# Tuning a nanobody against an Agromyces MmcQ/YjbR protein

The target is an MmcQ/YjbR family DNA-binding protein from Agromyces, or possibly one domain of it. The site spans several helices, their neighbouring loops and the C-terminal tail.

Target sequence: MAVIDDVQALGAELERSYHATVRGRLKFRVGQMVYVAFSLDQRVMGFAFPKEERAALVAGNPRKFQMPSDSDLRFNWVHADLVALEPAEARELVVDAWRMVVPAKISRAYDLAHPAGPQ

Starting nanobody (VHH): QVQLQESGGGLVQPGGSLRLSCAASGFPFRNQRMYWVRQAPEKGLEWVSTISRRSLLIYYKDSVKGRFTVSRDNAKNTLYLQMNSLKPEDAAQYYCATPGHGSSIYNLYRGQGTQVTVSS

The two are predicted to dock like this:
């Protein structure tokens, strides 16, 4: 089973989140904000991520993560190689990206409705 | 509501070690990524380390990588930072933190911090 199918199902469950396809590229959106986007070949997942931390993320995990294109450097954005991600890891990245684009009360309501075990 | 209390700081010689702890309450700790950040007197708030909710993704500022280890115990709502091979430039007030809202690490909920002093 591909990681992309799992994160698509997750994105459909997140409040205010919807899917869009723009010029063949699947995107997860809240309002006008894209928080996850896939490359045309669906090998790369772009996702909202704090730009202050992303160089450290990439340097520490270069097999999994890459810097975004030069035009996207000004945004809170980073790329992951989907093949290199475990499904649980990919799910955490998608939820955290979504938290960045919804009000805190929405993300907190999600956390209360999904009291995590050690999953 | 969010309560974070850091402990374990102190005075240590260069090359020494300290283990910081952070007791968390008032929010669903096990669902949040957690941060260690620090602030020295002439510097702004500096990110040190991040750990994801299930410890599947851990990353560090370059200058501490290999010397510091972040960990968490979700059953105890506790975050840890093991600091080894301490250097004078590591001296700072250390805070554990969790994201507040928005996309900026500057909107963190954090505790009062614990002081780490490294003296020759």
């Amino acid at each position: 089973m591909a990681v992309i199918d799992d994160v698509q199902a997750l994105g459909a469950e997140l409040e205010r989140s919807y899917h869009a396809t723009v010029r063949g590229r699947l995107k997860f959106r809240v309002g006008q904000m894209v928080y996850v986007a896939f490359s045309l070949d669906q090998r790369v997942m772009g996702f909202a991520f704090p730009k202050e931390e992303r160089a450290a993320l990439v340097a520490g995990n270069p097999r999994k993560f890459q810097m975004p294109s030069d035009s996207d450097l000004r945004f809170n954005w980073v790329h992951a190689d989907l093949v290199a991600l475990e499904p649980a890891e990919a799910r955490e990245l998608v939820v955290d990206a979504w938290r960045m684009v919804v009000p805190a009360k929405i993300s907190r309501a999600y956390d209360l409705a999904h009291p995590a075990g050690p999953q | 509501q969010v309560q974070l209390q850091e402990s374990g700081g102190g005075l240590v010689q260069p090359g020494g070690s300290l283990r910081l702890s952070c007791a968390a309450s008032g929010f669903p700790f096990r669902n949040q990524r957690m941060y260690w950040v620090r602030q020295a007197p002439e510097k702004g708030l500096e990110w040190v380390s991040t750990i994801s909710r299930r410890s599947l993704l851990i990353y560090y500022k370059d200058s501490v990588k290999g010397r510091f280890t972040v960990s968490r115990d979700n059953a105890k709502n506790t975050l840890y930072l093991q600091m080894n091979s301490l250097k004078p430039e590591d001296a700072a007030q250390y805070y554990c933190a969790t994201p507040g809202h928005g996309s900026s690490i500057y909107n963190l909920y954090r505790g009062q911090g614990t002081q780490v002093t490294v003296s020759s």

Each chain is numbered sequentially, without an antibody numbering scheme. All structures and changes in binding here come from computation, not measurement.

The site is rich in acidic side chains. At the start, the binder's CDR1 loop meets target D96, D111 and the tail. CDR2 reaches target E53 and E92 and a hydrophobic patch of F49, L57 and F65, while CDR3 lies near target E52. Each trial mutates the template, meaning the best design so far, and is compared with it. Mutations always refer to the binder.

## Trial 1: P28K+I105Q

P28K+I105Q ranks far lower than the template. Beforehand, P28 in CDR1 rests against target D111, and I105 in CDR3 against target E52 and E53. The variant cannot be placed reliably on the target, so its contacts are unknown, and neither mutation can be blamed alone.

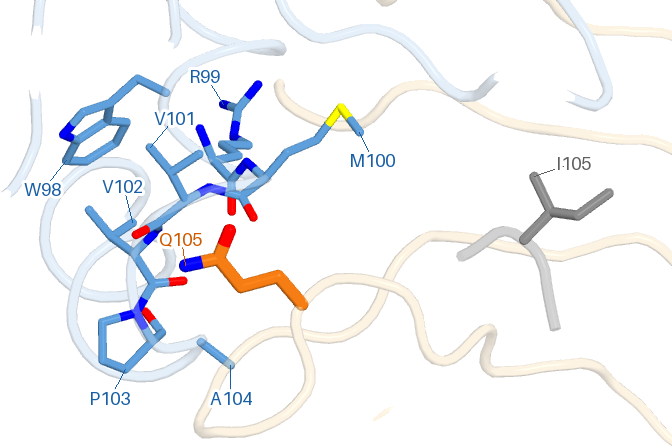
I105Q is overlaid on the template's pose near target W98 to A104, with the old side chain gray, the new one orange and target residues blue. Here and below, any dashes link polar atoms that lie close in one sampled model; the description keeps to bonds found in a majority of the models.

## Trial 2: P28K+I105R

P28K+I105R is computed to be unfavorable. Two positive side chains might seem to suit positions beside target D111, E52 and E53, but again no dependable pose emerges. Nearby opposite charges are not enough to forecast a gain.

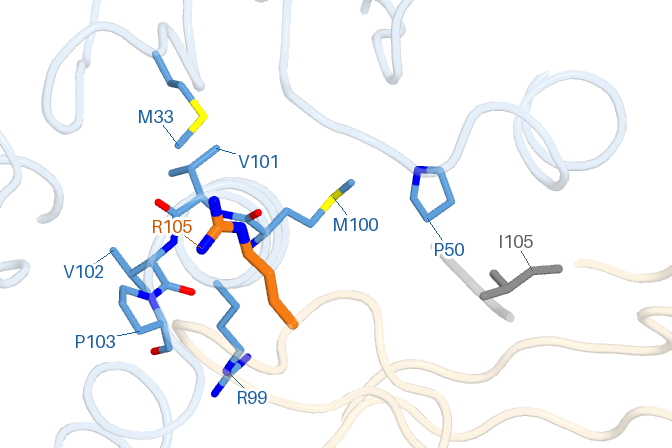
I105R is overlaid on the template's pose near target M33, P50 and R99 to P103.

## Trial 3: R53Q

With R53Q, the nanobody is far more likely to bind, by the model. The CDR2 arginine only leans on target E92. Glutamine keeps that contact and adds a hydrogen bond to target D96, while binder L56 gains contact with target E89. A shorter, neutral amide seems to fit between these acids better. This variant becomes the template.

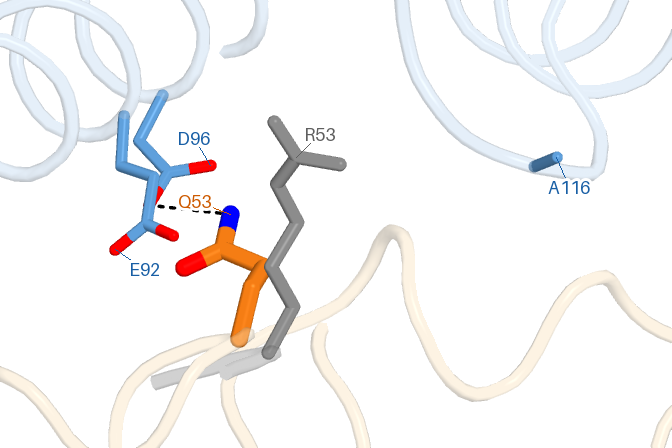
R53Q is shown with target E92, D96 and A116.

## Trial 4: R30H

R30H ranks about level with the template. In CDR1, arginine lies against target P115 and A116. Histidine keeps both, reaches target G117 and hydrogen-bonds to the backbone of A116. These extra tail contacts bring no clear benefit, and R30 stays.

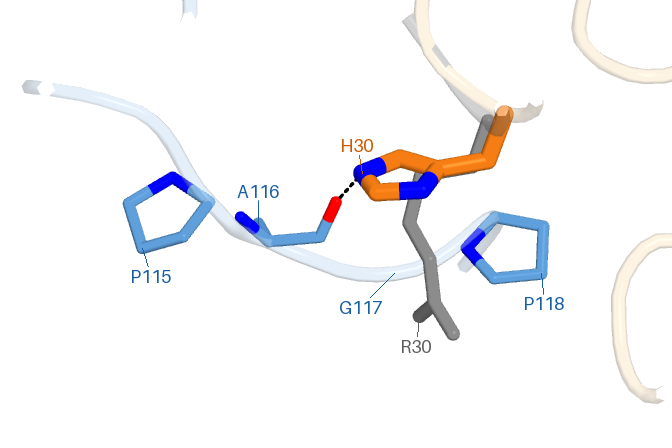
R30H is shown beside target P115 to P118.

## Trial 5: R30A

R30A leaves the score essentially unchanged. Alanine only grazes target P115 and A116, giving up most of the arginine's packing. Since neither adding nor removing contacts matters much, this side chain probably contributes little. The template is kept.

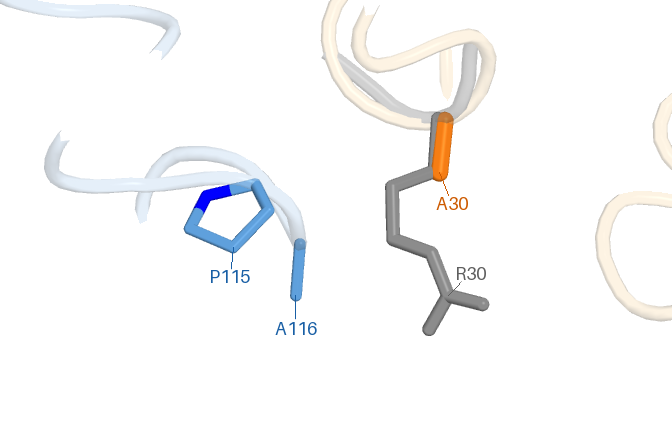
R30A is shown with target P115 and A116.

## Trial 6: N31L

N31L is far inferior by the score. This CDR1 asparagine hydrogen-bonds to the backbone of target H114, and its own backbone bonds to target R99. Leucine keeps the R99 bond and touches target D111, but has no polar side-chain group for H114. Losing that link to the tail probably outweighs the new packing, including that of binder L57 against target E89 and L93.

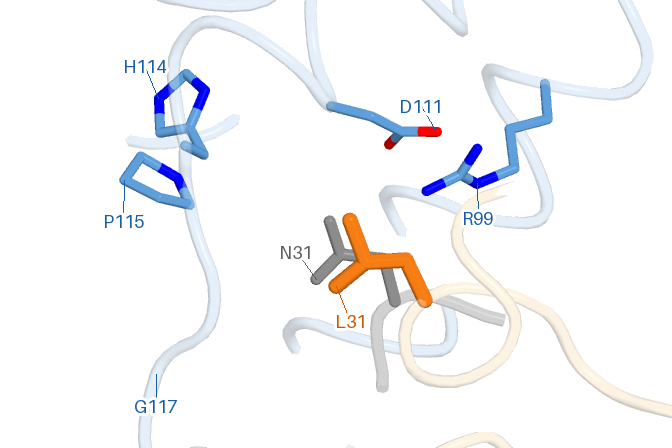
N31L is shown among target R99, D111, H114, P115 and G117.

## Trial 7: I105R

On its own, I105R ranks lower. Isoleucine just brushes target E53 in the current template, whereas arginine lies against E52 and E53 and hydrogen-bonds to the E52 backbone. The contacts do not explain the loss, though it is worth noticing that the added charge forms no salt bridge.

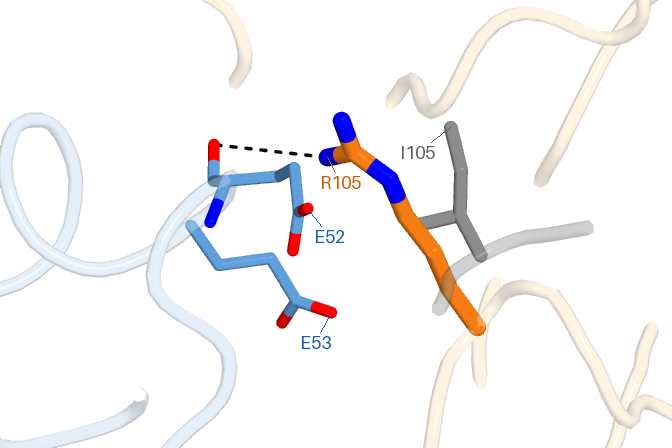
I105R is shown with target E52 and E53.

## Trial 8: N31Y+Q53L

The model finds N31Y+Q53L far less likely to bind. The pair replaces the amides that hydrogen-bond to the target's H114 backbone and to D96 with a bulky ring and a hydrocarbon. Losing those bonds is a plausible cause, but there is no trustworthy pose, and the two effects cannot be separated.

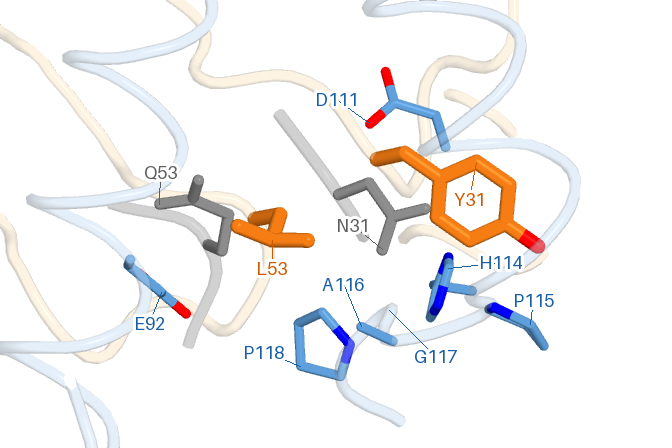
N31Y+Q53L is shown with target E92, D111 and H114 to P118.

## Trial 9: Q53R+S55G

Q53R+S55G is computed to be strongly unfavorable. The restored arginine forms a salt bridge with target E92 and touches P118, but loses the D96 hydrogen bond and sits near the target's positive R99. Binder L56 also loses contact with target A88. Position 55 has no lasting contact as serine or glycine. Trial 3 points to arginine as the main cost, although glycine could also loosen CDR2.

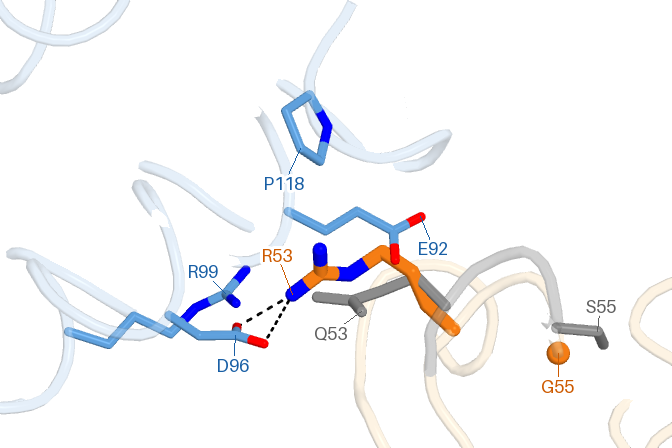
Q53R+S55G is shown with target E92, D96, R99 and P118.

## Trial 10: I105Y

I105Y makes no real difference to the ranking. Tyrosine settles against target E52 and E53, where isoleucine only skims E53. There appears to be room for a ring but no reward for the added contact, so I105 stays.

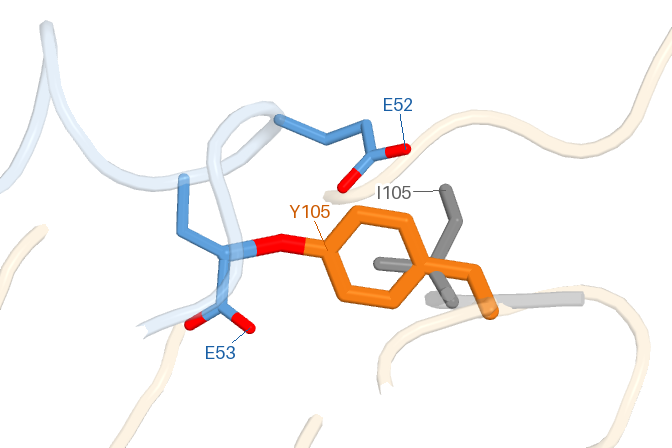
I105Y is shown beside target E52 and E53.

## Trial 11: Q53H

By the score, Q53H is inferior. Histidine still rests on target E92 and now hydrogen-bonds to it, but the bond to target D96 is gone. Both histidine and arginine can engage E92 and still trail glutamine, which suggests that D96 is the more valuable partner for this position.

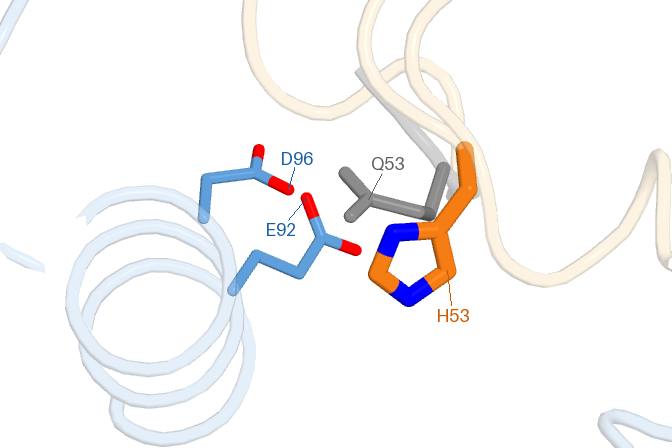
Q53H is shown with target E92 and D96.

## Trial 12: Y35H

Y35H makes binding less likely, by the model. Tyrosine at the end of CDR1 presses against target E53 and hydrogen-bonds to it, while histidine hardly makes contact. Histidine can donate a hydrogen bond too, but it is probably too short to do so here.

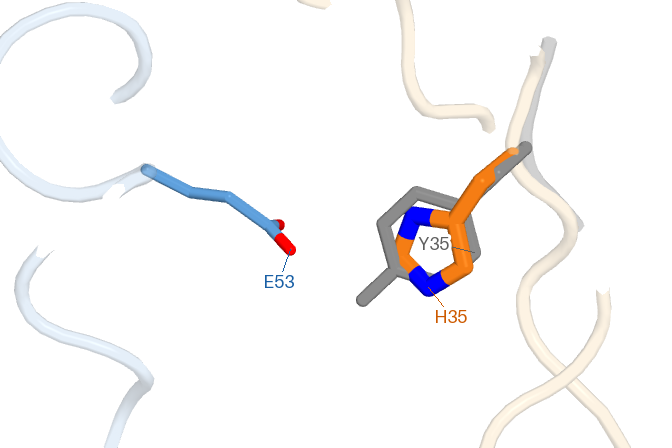
Y35H is shown with target E53.

## Trial 13: R33H+Y59D

R33H+Y59D ranks far lower. In the template, R33 of CDR1 touches target P50 and forms a salt bridge with D96. Y59 of CDR2 hydrogen-bonds to target E53 and covers target A56 and L57. Histidine is mostly uncharged, and aspartate would put a negative charge near E53 while removing the ring. Either could hurt, but the variant has no reliable pose and neither is tested alone.

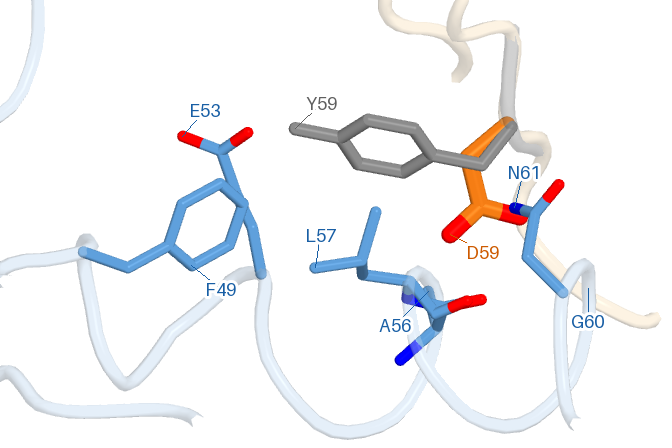
Y59D is overlaid on the template's pose near target F49, E53, A56 and L57.

## Trial 14: S103G

S103G is computed to be roughly neutral. The CDR3 serine hydrogen-bonds to target N76, whereas glycine makes only faint contact with target P50. That bond appears dispensable, but with no clear gain the template is unchanged.

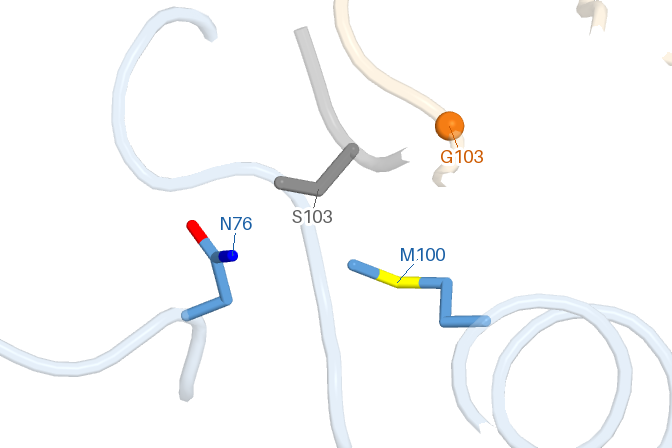
S103G is shown with target N76 and M100.

## Trial 15: I58N

I58N scores much like the template. Either side chain at this CDR2 position scarcely reaches target N61, which may explain the tolerance. Elsewhere, binder R33 and L57 gain packing against target D96 and E89 respectively, to no clear effect. The mutation is not kept.

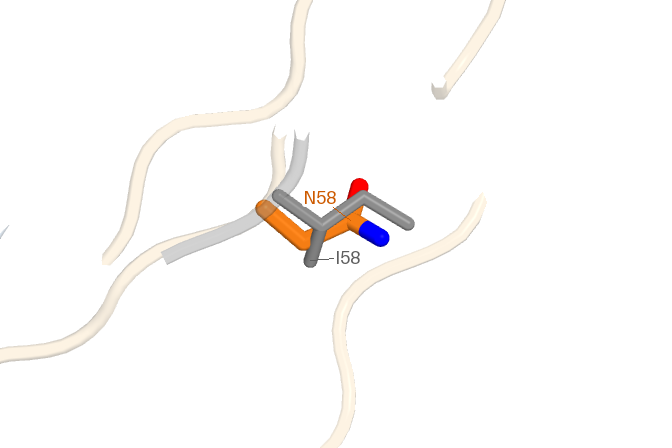
I58N is shown with no target residue close enough to draw.

## Trial 16: P28I

P28I ranks higher. Proline contacts target D111 alone, while isoleucine spans D111 and P115, and binder R30 gains a hydrogen bond to the P115 backbone. The branched side chain may seat CDR1 better against the tail, and removing proline's ring may let the loop adjust. P28I joins R53Q in the template.

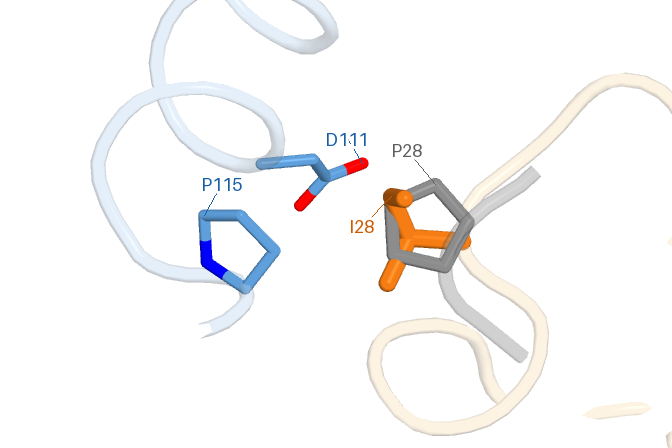
P28I is shown with target D111 and P115.

## Trial 17: Q32R+S103G

Q32R+S103G is superior by the score. In CDR1, glutamine's hydrogen bond to target D111 gives way to a salt bridge from arginine, which also hydrogen-bonds to target S107 and lies against target R99 despite their like charges. Position 103 makes only glancing contacts before and after. Binder R33 and I105 lose their packing against target P50 and E53 respectively.

Because S103G alone is neutral on the previous template, Q32R is the likelier source of the gain, though it is never tested separately. Both mutations are carried forward.

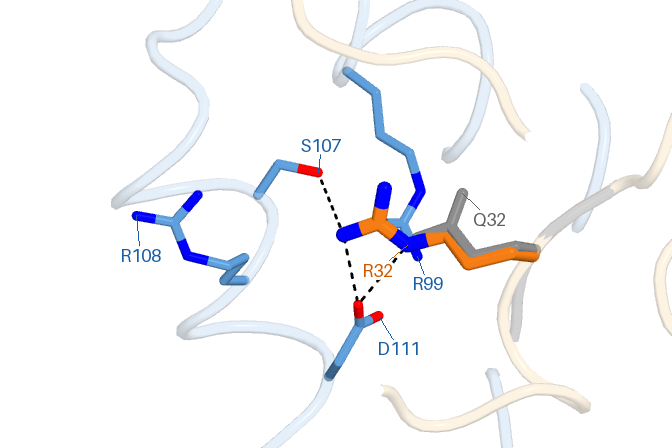
Q32R is shown among target R99, S107, R108 and D111.

## The resulting design: P28I+Q32R+R53Q+S103G

The best design overall carries P28I+Q32R+R53Q+S103G. It ranks far higher than the start, and its interface is predicted with confidence.

Final sequence: QVQLQESGGGLVQPGGSLRLSCAASGFIFRNRRMYWVRQAPEKGLEWVSTISQRSLLIYYKDSVKGRFTVSRDNAKNTLYLQMNSLKPEDAAQYYCATPGHGGSIYNLYRGQGTQVTVSS

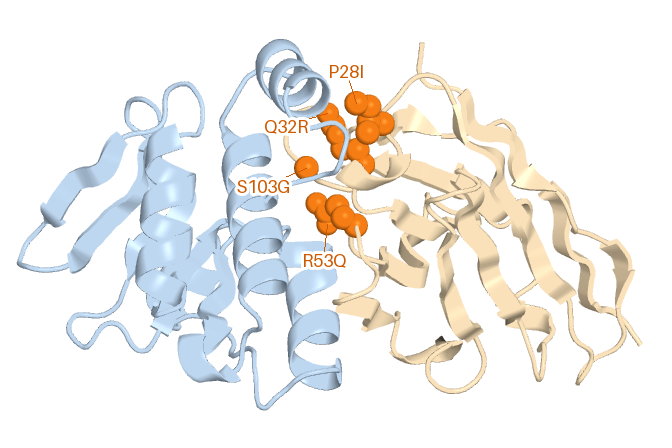
The final complex shows the target in pale blue and the binder in pale orange, with side chains that differ from the start as orange spheres.

## What this target wants from a binder

The predictions favor polar groups placed precisely against the target's acids. Binder position 53 does best with glutamine, which reaches target D96. Position 35 favors tyrosine over histidine, apparently for its reach to target E53. The best design also keeps R33 paired with target D96 and Y59 bonded to target E53, although these two are only tested together. Binder Y59 and L57 cover the hydrophobic patch, and R54 pairs with target E92, but the latter two binder positions are never varied.

Near target D111 and the tail, the model favors isoleucine at binder position 28, a hydrogen-bonding asparagine at 31 and probably arginine at 32. Binder positions 30, 58 and 103 tolerate the substitutions tried, and 105 accepts isoleucine or tyrosine.

The predictions argue against replacing the binder's amides at 31 and 53 with hydrophobic side chains, shortening the tyrosines that meet target E53, or adding positive charge simply because the site is acidic. Arginine is computed to be unfavorable at binder positions 53 and 105, and both variants with lysine at 28 rank lower. Which partner a side chain reaches seems to matter more than how many contacts it makes.